# Designing a minibinder against a bacterial thioesterase

An exposed β-strand poses a particular chemical problem. Its backbone amides and carbonyls can hydrogen-bond to water, so a binder must replace those bonds while fitting the side chains around them. This site on a bacterial thioesterase combines such a strand with a neighbouring helix, mixing polar and nonpolar surface.

Target sequence: MKAFYHHEFVVPLEAIDRNGHVNNVAYVQWMQDVAVAHATSVGCTAETQALGATWVARSHQITYLRPAFGGDRLRLTTWITTLRKARSTRQYKFLRLSDDTVLATGATDWVFVDAVSHRPRTIPASVSGCFELVPAAENL

Starting 83-residue binder: VVTAEVDDSEVTLPDDEAYTLTFRFNFDDDDDDDDTRTLTVTATLTSATGQTKTITATVTTDPENLLEDFVRLQRFILRLFAR

Here is the predicted structure of the unmutated complex.
């Protein structure tokens, strides 16, 4: 089971604002999309749904280091650093492949909740067992 | 209905320097048991020099629309930071 999930894509023209670089909204959307893709790829999404639960974001943090432009090929890497009680912390790194520049980094705090009440629930072993964690000291 | 509070700092999204955006979400799970709930998002921009600007926005939602309102509120807040 891989601890890192990679998604490579070319920055689409739809993501570009009037200044000629990627709109900040696009980064947040990509973080959410890759988190879902990772969770789905390891079976977390299906198990969570079977339990009558869902995940909601409690916070997103993103640090923008360098601009990205249309046509840039990026690797978005995501991994989980903590997963205990009802909470999980996910990290992200946006790398431009042409020159290995780190464009942005991010983190999301997720809460495992009942799908109807949205009250926090303890993450069961069937869900936590889907992931291999990366301690914060070993981040990319 | 979406409402917003913006502090009076003069920090805007920079073009050519690093900055951090932090979004914190608070969903009212109060046991008042009315049919509506409040989703609050606080966005904090932190510049490279440590100066901050904060935007807080809320929306009244119900369980049926909660996910859509998360997305809508994020986009609303990000537009308040955009140039």
């Amino acid at each position: 089971m891989k601890a890192f999930y990679h998604h490579e894509f070319v920055v689409p023209l739809e993501a570009i604002d009037r200044n000629g670089h990627v709109n900040n909204v696009a980064y947040v959307q990509w973080m959410q999309d890759v988190a879902v893709a990772h969770a789905t790829s390891v079976g977390c999404t299906a198990e969570t749904q079977a339990l009558g639960a869902t995940w909601v974001a409690r916070s997103h943090q993103i640090t923008y280091l360098r601009p990205a432009f249309g046509g840039d090929r990026l690797r978005l890497t995501t991994w989980i650093t903590t997963l205990r009680k009802a909470r999980s912390t996910r990290q992200y790194k946006f790398l431009r492949l042409s020159d290995d520049t780190v464009l942005a980094t991010g983190a999301t705090d997720w809460v495992f909740v009942d799908a109807v009440s949205h009250r926090p629930r303890t993450i069961p072993a069937s869900v936590s067992g889907c992931f291999e964690l990366v301690p914060a000291a070993e981040n990319l | 209905v979406v409402t917003a509070e913006v502090d009076d700092s003069e920090v805007t999204l920079p073009d050519d320097e690093a900055y951090t955006l932090t979004f914190r979400f608070n969903f009212d799970d109060d046991d008042d048991d009315d049919d509506t709930r409040t989703l609050t998002v606080t966005a904090t921009l932190t510049s490279a020099t440590g100066q901050t600007k904060t935007i807080t926005a809320t929306v009244t939602t119900d369980p049926e629309n909660l996910l859509e309102d998360f997305v809508r509120l994020q986009r609303f807040i990000l537009r308040l930071f955009a140039r």

All structures and binding outcomes here come from computation, and none is measured in the laboratory.

The binder's second strand pairs with target Arg58, His60, Ile62 and Tyr64, while its helix meets target Asn24, Val25, Val28 and Gln29. Each candidate is built on the reference, the best design so far, and compared with it. Changes always refer to the binder.

## p.Gln74Asn + p.Arg75Trp

In the binder's helix, Gln74 grazes target Val28, Gln32 and His60, while Arg75 rests on target Val25 and hydrogen-bonds to Gln29. If these changes go ahead, the reference is predicted to be roughly matched, so it stays. Asn74 has no steady contact, and Trp75 keeps only Val25. The bond to Gln29 appears dispensable.

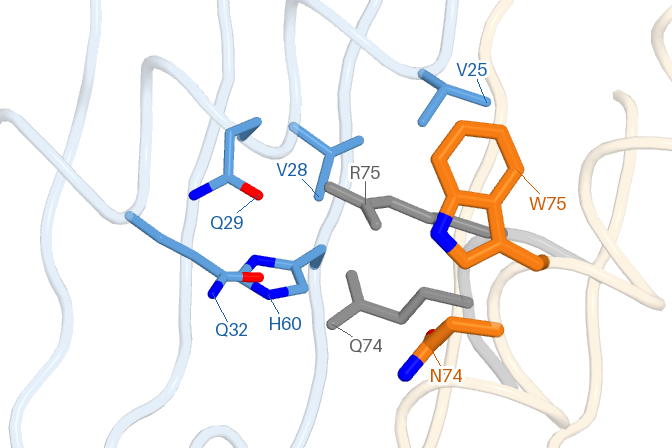
Close-up of p.Gln74Asn + p.Arg75Trp near target Val25, Val28, Gln29, Gln32 and His60, with old side chains gray, new ones orange and target residues blue. Each close-up shows one of several predicted models, with close polar atoms joined by dashes; the discussion ignores those that don't recur across predictions.

## p.Arg83Leu

The binder's terminal Arg83 brushes target Asn19. The change leaves the predicted hold tighter and is carried forward. Leu83 settles against target Asn24, perhaps because a shorter, uncharged side chain is easier to shield from water.

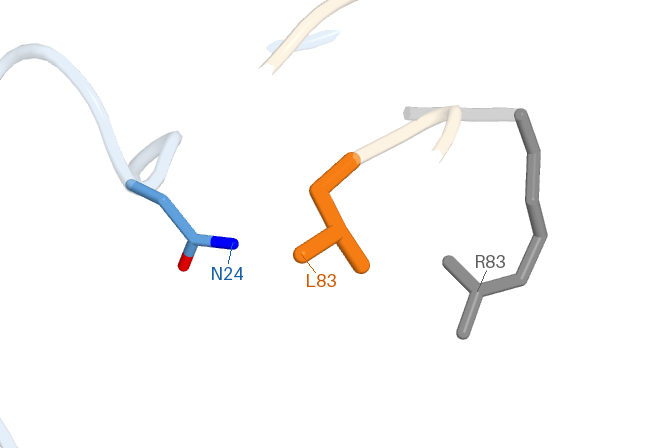
p.Arg83Leu beside target Asn24, with the old binder superimposed on the new pose.

## p.Tyr19Leu + p.Phe23Ser + p.Arg75Ser + p.Leu78Thr

On the binder's strand, Tyr19 engages target Asn24 and Tyr64, and Phe23 lies against His60. In its helix, Arg75 and Leu78 touch target Val25, and Leu78 also reaches Asn24. This candidate shows greatly reduced predicted binding, with no reliable docking arrangement. All four side chains shrink, probably costing buried surface, but their effects cannot be separated.

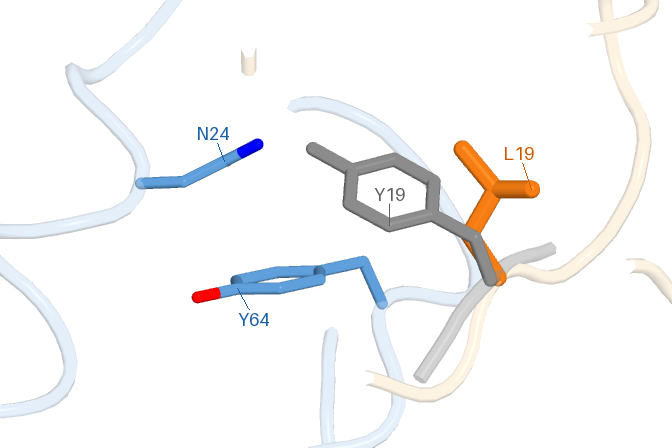
p.Tyr19Leu with target Asn24 and Tyr64.

## p.Phe23Asn

Binder Phe23 contacts target His60 through both its ring and backbone pairing. Think of this change as a large downgrade to predicted binding. The complex has no dependable geometry. Asparagine keeps the same backbone groups, so the likely cause is the side chain, which is small, polar and less suited to a strand.

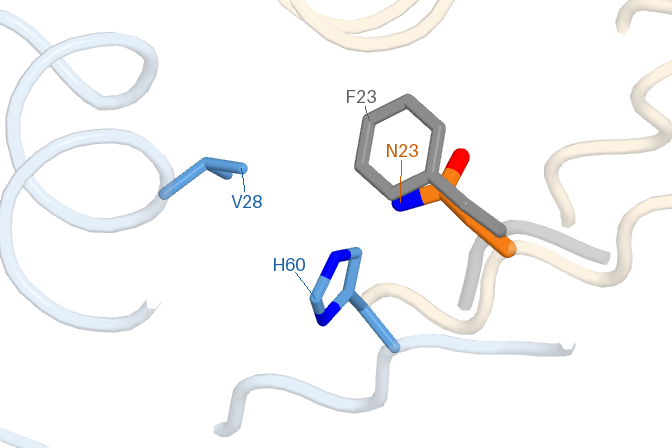
p.Phe23Asn with target Val28 and His60.

## p.Leu21Thr + p.Phe23Asn

Binder Leu21 pairs with target Ile62 and touches Asn24 and Tyr64, next along the strand face from the Phe23 contact with His60. If both change, the reference is expected to remain much the better binder. Placement is again uncertain. Asn23 does this alone, so we learn only that Thr21 does not rescue it.

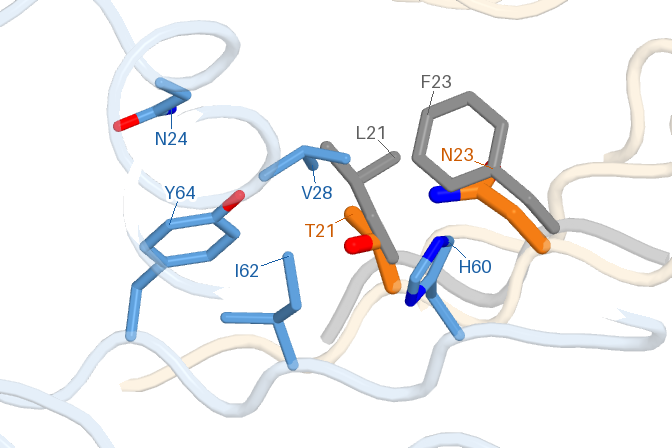
p.Leu21Thr + p.Phe23Asn among target Asn24, Val28, His60, Ile62 and Tyr64.

## p.Asp15Pro + p.Phe25Tyr

Binder Asp15, in a loop, has no lasting target contact, while strand residue Phe25 covers target Ala57 through His60. The pair leaves the modelled hold about as it was and is not kept. Pro15 stays unengaged and Tyr25 reproduces the old contacts, although binder Phe23 stops resting on target His60. The added hydroxyl seems to be tolerated without finding a partner.

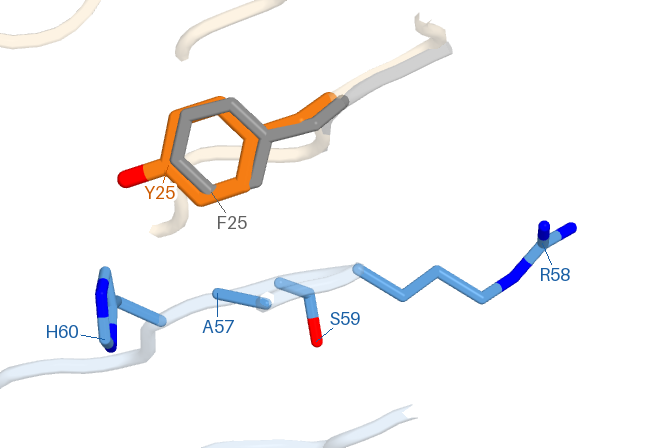
p.Phe25Tyr over target Ala57, Arg58, Ser59 and His60.

## p.Leu21Asn + p.Phe23Ile

These are again the binder's strand positions paired with target Ile62 and His60. The candidate shows sharply reduced computed binding and cannot be placed with confidence. Polar Asn21 may disrupt a nonpolar face, or branched Ile23 may fit badly. Neither is tested alone.

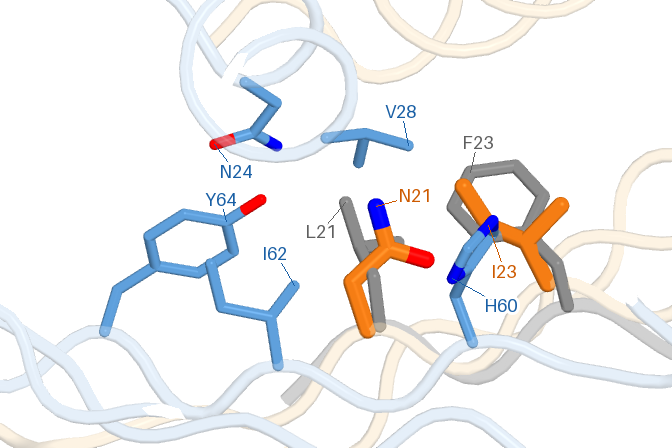
p.Leu21Asn + p.Phe23Ile among target Asn24, Val28, His60, Ile62 and Tyr64.

## p.Tyr19Ile

Binder Tyr19 hydrogen-bonds to target Asn24 and both pairs with and leans on Tyr64. Think of the change as a downgrade to predicted binding. Ile19 retains only the backbone pairing, and binder Leu21 also loses target Tyr64. Tyrosine's combination of ring and hydroxyl probably suits this partly polar corner.

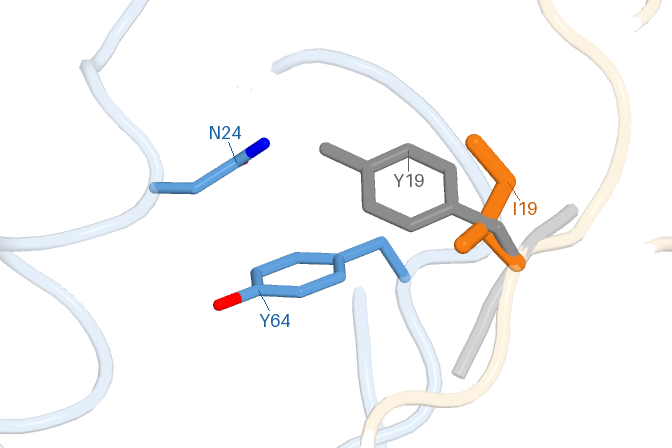
p.Tyr19Ile with target Asn24 and Tyr64.

## p.Tyr19Phe + p.Arg24Gly + p.Phe27Asn + p.Asp29Glu

Along the binder's strand, Tyr19 meets target Asn24 and Tyr64, Arg24 skims Arg58 and Ser59, and Phe27 touches His118. Binder loop residue Asp29 has no regular partner. If all four change, the reference is predicted to be by far the better binder. No trustworthy arrangement emerges. The lost hydroxyl, the lost ring and a flexible glycine within the strand are all plausible causes.

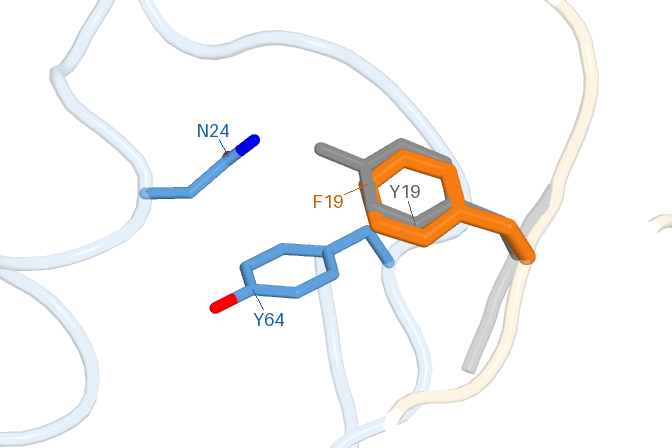
p.Tyr19Phe with target Asn24 and Tyr64.

## p.Phe23Leu

Here the binder's ring against target His60 becomes an aliphatic group. This leaves the predicted hold essentially unchanged, and the reference stays. Leu23 preserves both pairing and side-chain contact. Binder Gln74 gains hydrogen bonds to target Gln32 and His60, while binder Leu21 and Phe25 lose target Tyr64 and Ser59, respectively. Set beside Asn23, this suggests that nonpolar bulk matters more than aromaticity.

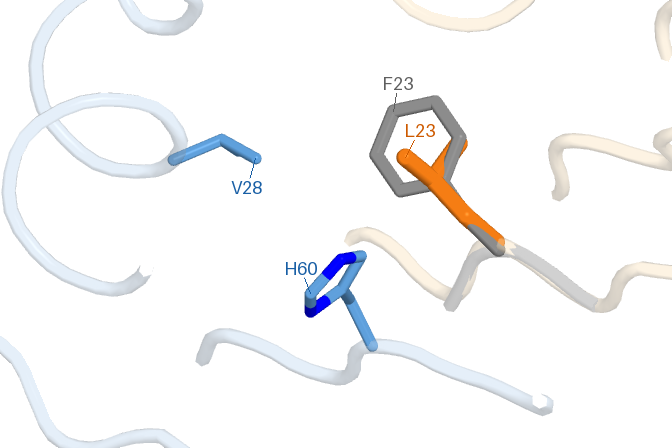
p.Phe23Leu with target Val28 and His60.

## p.Leu21Ile + p.Leu67Gln

Binder Leu21 touches target Asn24, Ile62 and Tyr64, whereas helical Leu67 has no consistent contact. The candidate shows improved predicted binding and becomes the reference. Ile21 keeps target Ile62 and Tyr64, Gln67 hydrogen-bonds to the backbone of target Trp55, and binder Thr22 gains a bond to target Gln61. Isoleucine's preference for strands and glutamine's polar reach could each contribute.

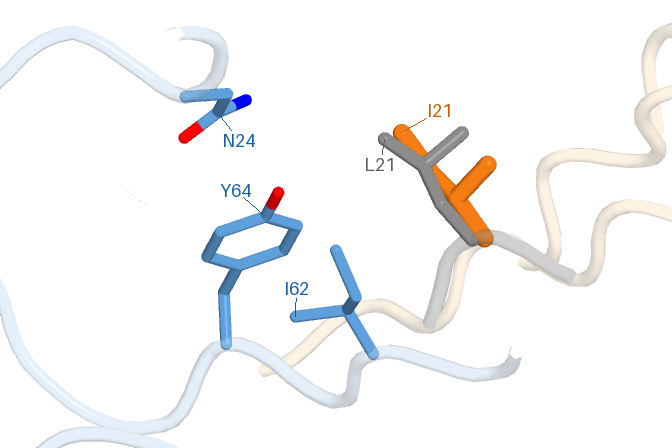
p.Leu21Ile with target Asn24, Ile62 and Tyr64.

## p.Ala18Pro + p.Phe23Tyr + p.Phe25Tyr + p.Gln74Met

Binder loop residue Ala18 touches target Leu65, Phe23 and Phe25 cover target Ala57 through His60, and helical Gln74 meets target Val28. Think of this set as an upgrade to modelled binding, and all four changes are kept.

Pro18 retains target Leu65. Both tyrosines preserve backbone pairing, with Tyr23 now against target Ile62 and Tyr25 concentrated on Arg58. Met74 spans target Val28 and His60. Binder Gln67 reaches target Val56 and the Ala57 backbone, and binder Arg24 meets target Ser59. A stiffer loop and better nonpolar filling may help, but no single change can take the credit.

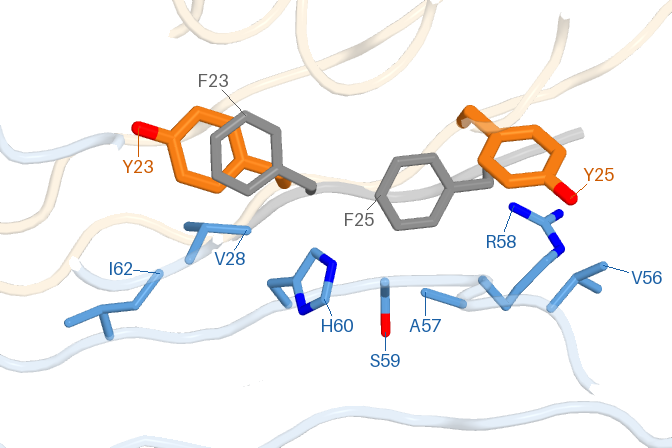
p.Phe23Tyr + p.Phe25Tyr near target Val28, Val56, Ala57, Arg58, Ser59, His60 and Ile62.

## p.Arg24Ser + p.Leu78Ser

Binder Arg24 lies against target Ser59 and the likewise positive Arg58, while helical Leu78 rests on target Asn24 and Val25. If these changes go ahead, the reference is predicted to be outperformed, so the candidate replaces it. Both serines make only faint contact. However, binder Tyr25 gains a hydrogen bond to the target's Ala57 backbone, binder Gln67 settles on Ala57, and binder Met74 reaches target Val25. Relief of charge repulsion is a plausible reason, although it is not isolated.

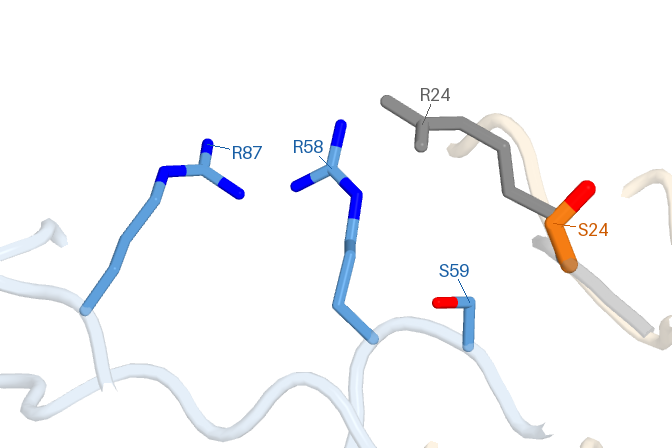
p.Arg24Ser with target Arg58, Ser59 and Arg87.

## p.Glu64Ala + p.Val71Met

In the binder's helix, Glu64 grazes target His118, and Val71 grazes target Gln29 and Gln32. The pair leaves the computed hold much as it was and is set aside. Ala64 disengages and Met71 lies on target Val28 and Gln29, while binder Gln67 stops resting on target Ala57. Gains and losses may cancel.

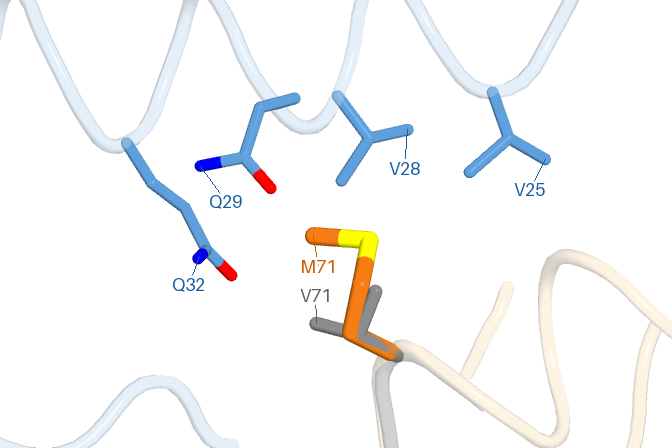
p.Val71Met with target Val25, Val28, Gln29 and Gln32.

## p.Asp16Gly

Binder loop residue Asp16 lightly touches target Arg66. The candidate shows about the same predicted binding, and the reference stays. Gly16 merely brushes target Leu65. The opposite charges were probably too loosely associated to matter.

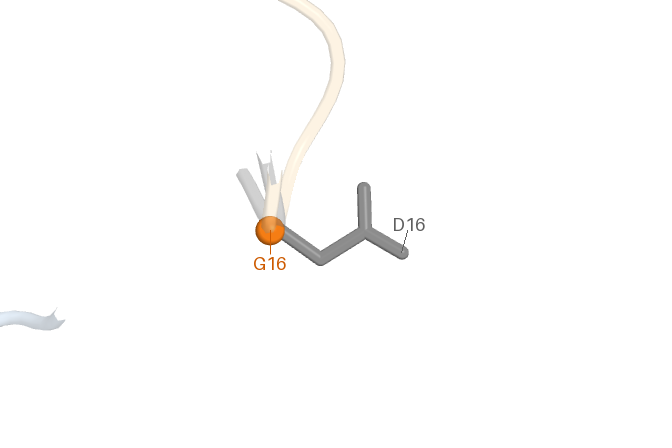
p.Asp16Gly, with no target residue near enough to draw.

## p.Pro63Leu

In the binder's helix, Pro63 hydrogen-bonds through its backbone to target His118. Think of this change as neutral for predicted binding, and it is not kept. Leu63 trades that bond for side-chain contact with His118, apparently an even exchange, while binder Gln67 no longer rests on target Ala57.

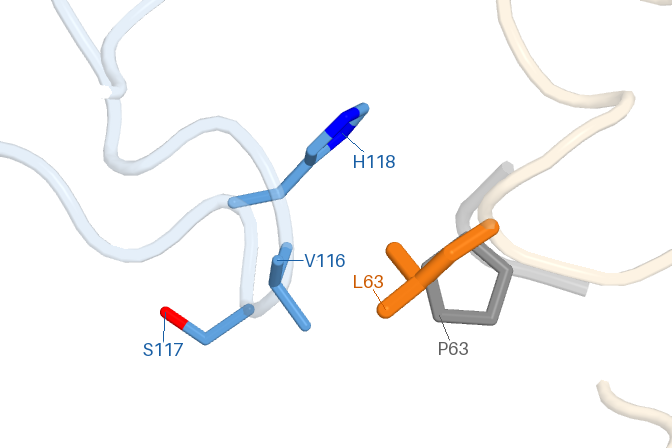
p.Pro63Leu with target Val116, Ser117 and His118.

## The resulting design

The best design overall is the candidate that introduces p.Arg24Ser + p.Leu78Ser: VVTAEVDDSEVTLPDDEPYTITYSYNFDDDDDDDDTRTLTVTATLTSATGQTKTITATVTTDPENLQEDFVRLMRFISRLFAL

It also inherits p.Ala18Pro + p.Leu21Ile + p.Phe23Tyr + p.Phe25Tyr + p.Leu67Gln + p.Gln74Met + p.Arg83Leu. Its interface is modelled with confidence, and its predicted binding is far better than the starting design's.

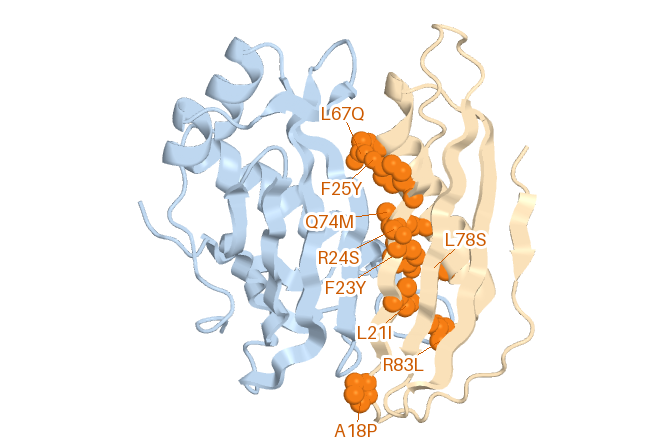
The whole final complex, with the target pale blue, the binder pale orange and side chains that differ from the start as orange spheres.

## What this target wants

The predictions favor a binder strand paired with the target's exposed edge. That strand carries tyrosine at 19 for target Asn24 and Tyr64, isoleucine or leucine at 21, a bulky, mostly nonpolar residue at 23 near target His60 and Ile62, and an aromatic ring at 25 beside target Arg58.

On the binder's helix, the favored design has Gln67 hydrogen-bonding to target backbone, Phe70 against target Arg58 and His60, and Met74 across target Val25, Val28 and His60. Uncharged residues appear preferable at binder positions 24 and 83, and position 78 need not be large.

The predictions argue against replacing binder Tyr19 with an aliphatic residue and against small polar side chains at 23. More tentatively, they also disfavor such side chains at 21 and positive charge beside target Arg58.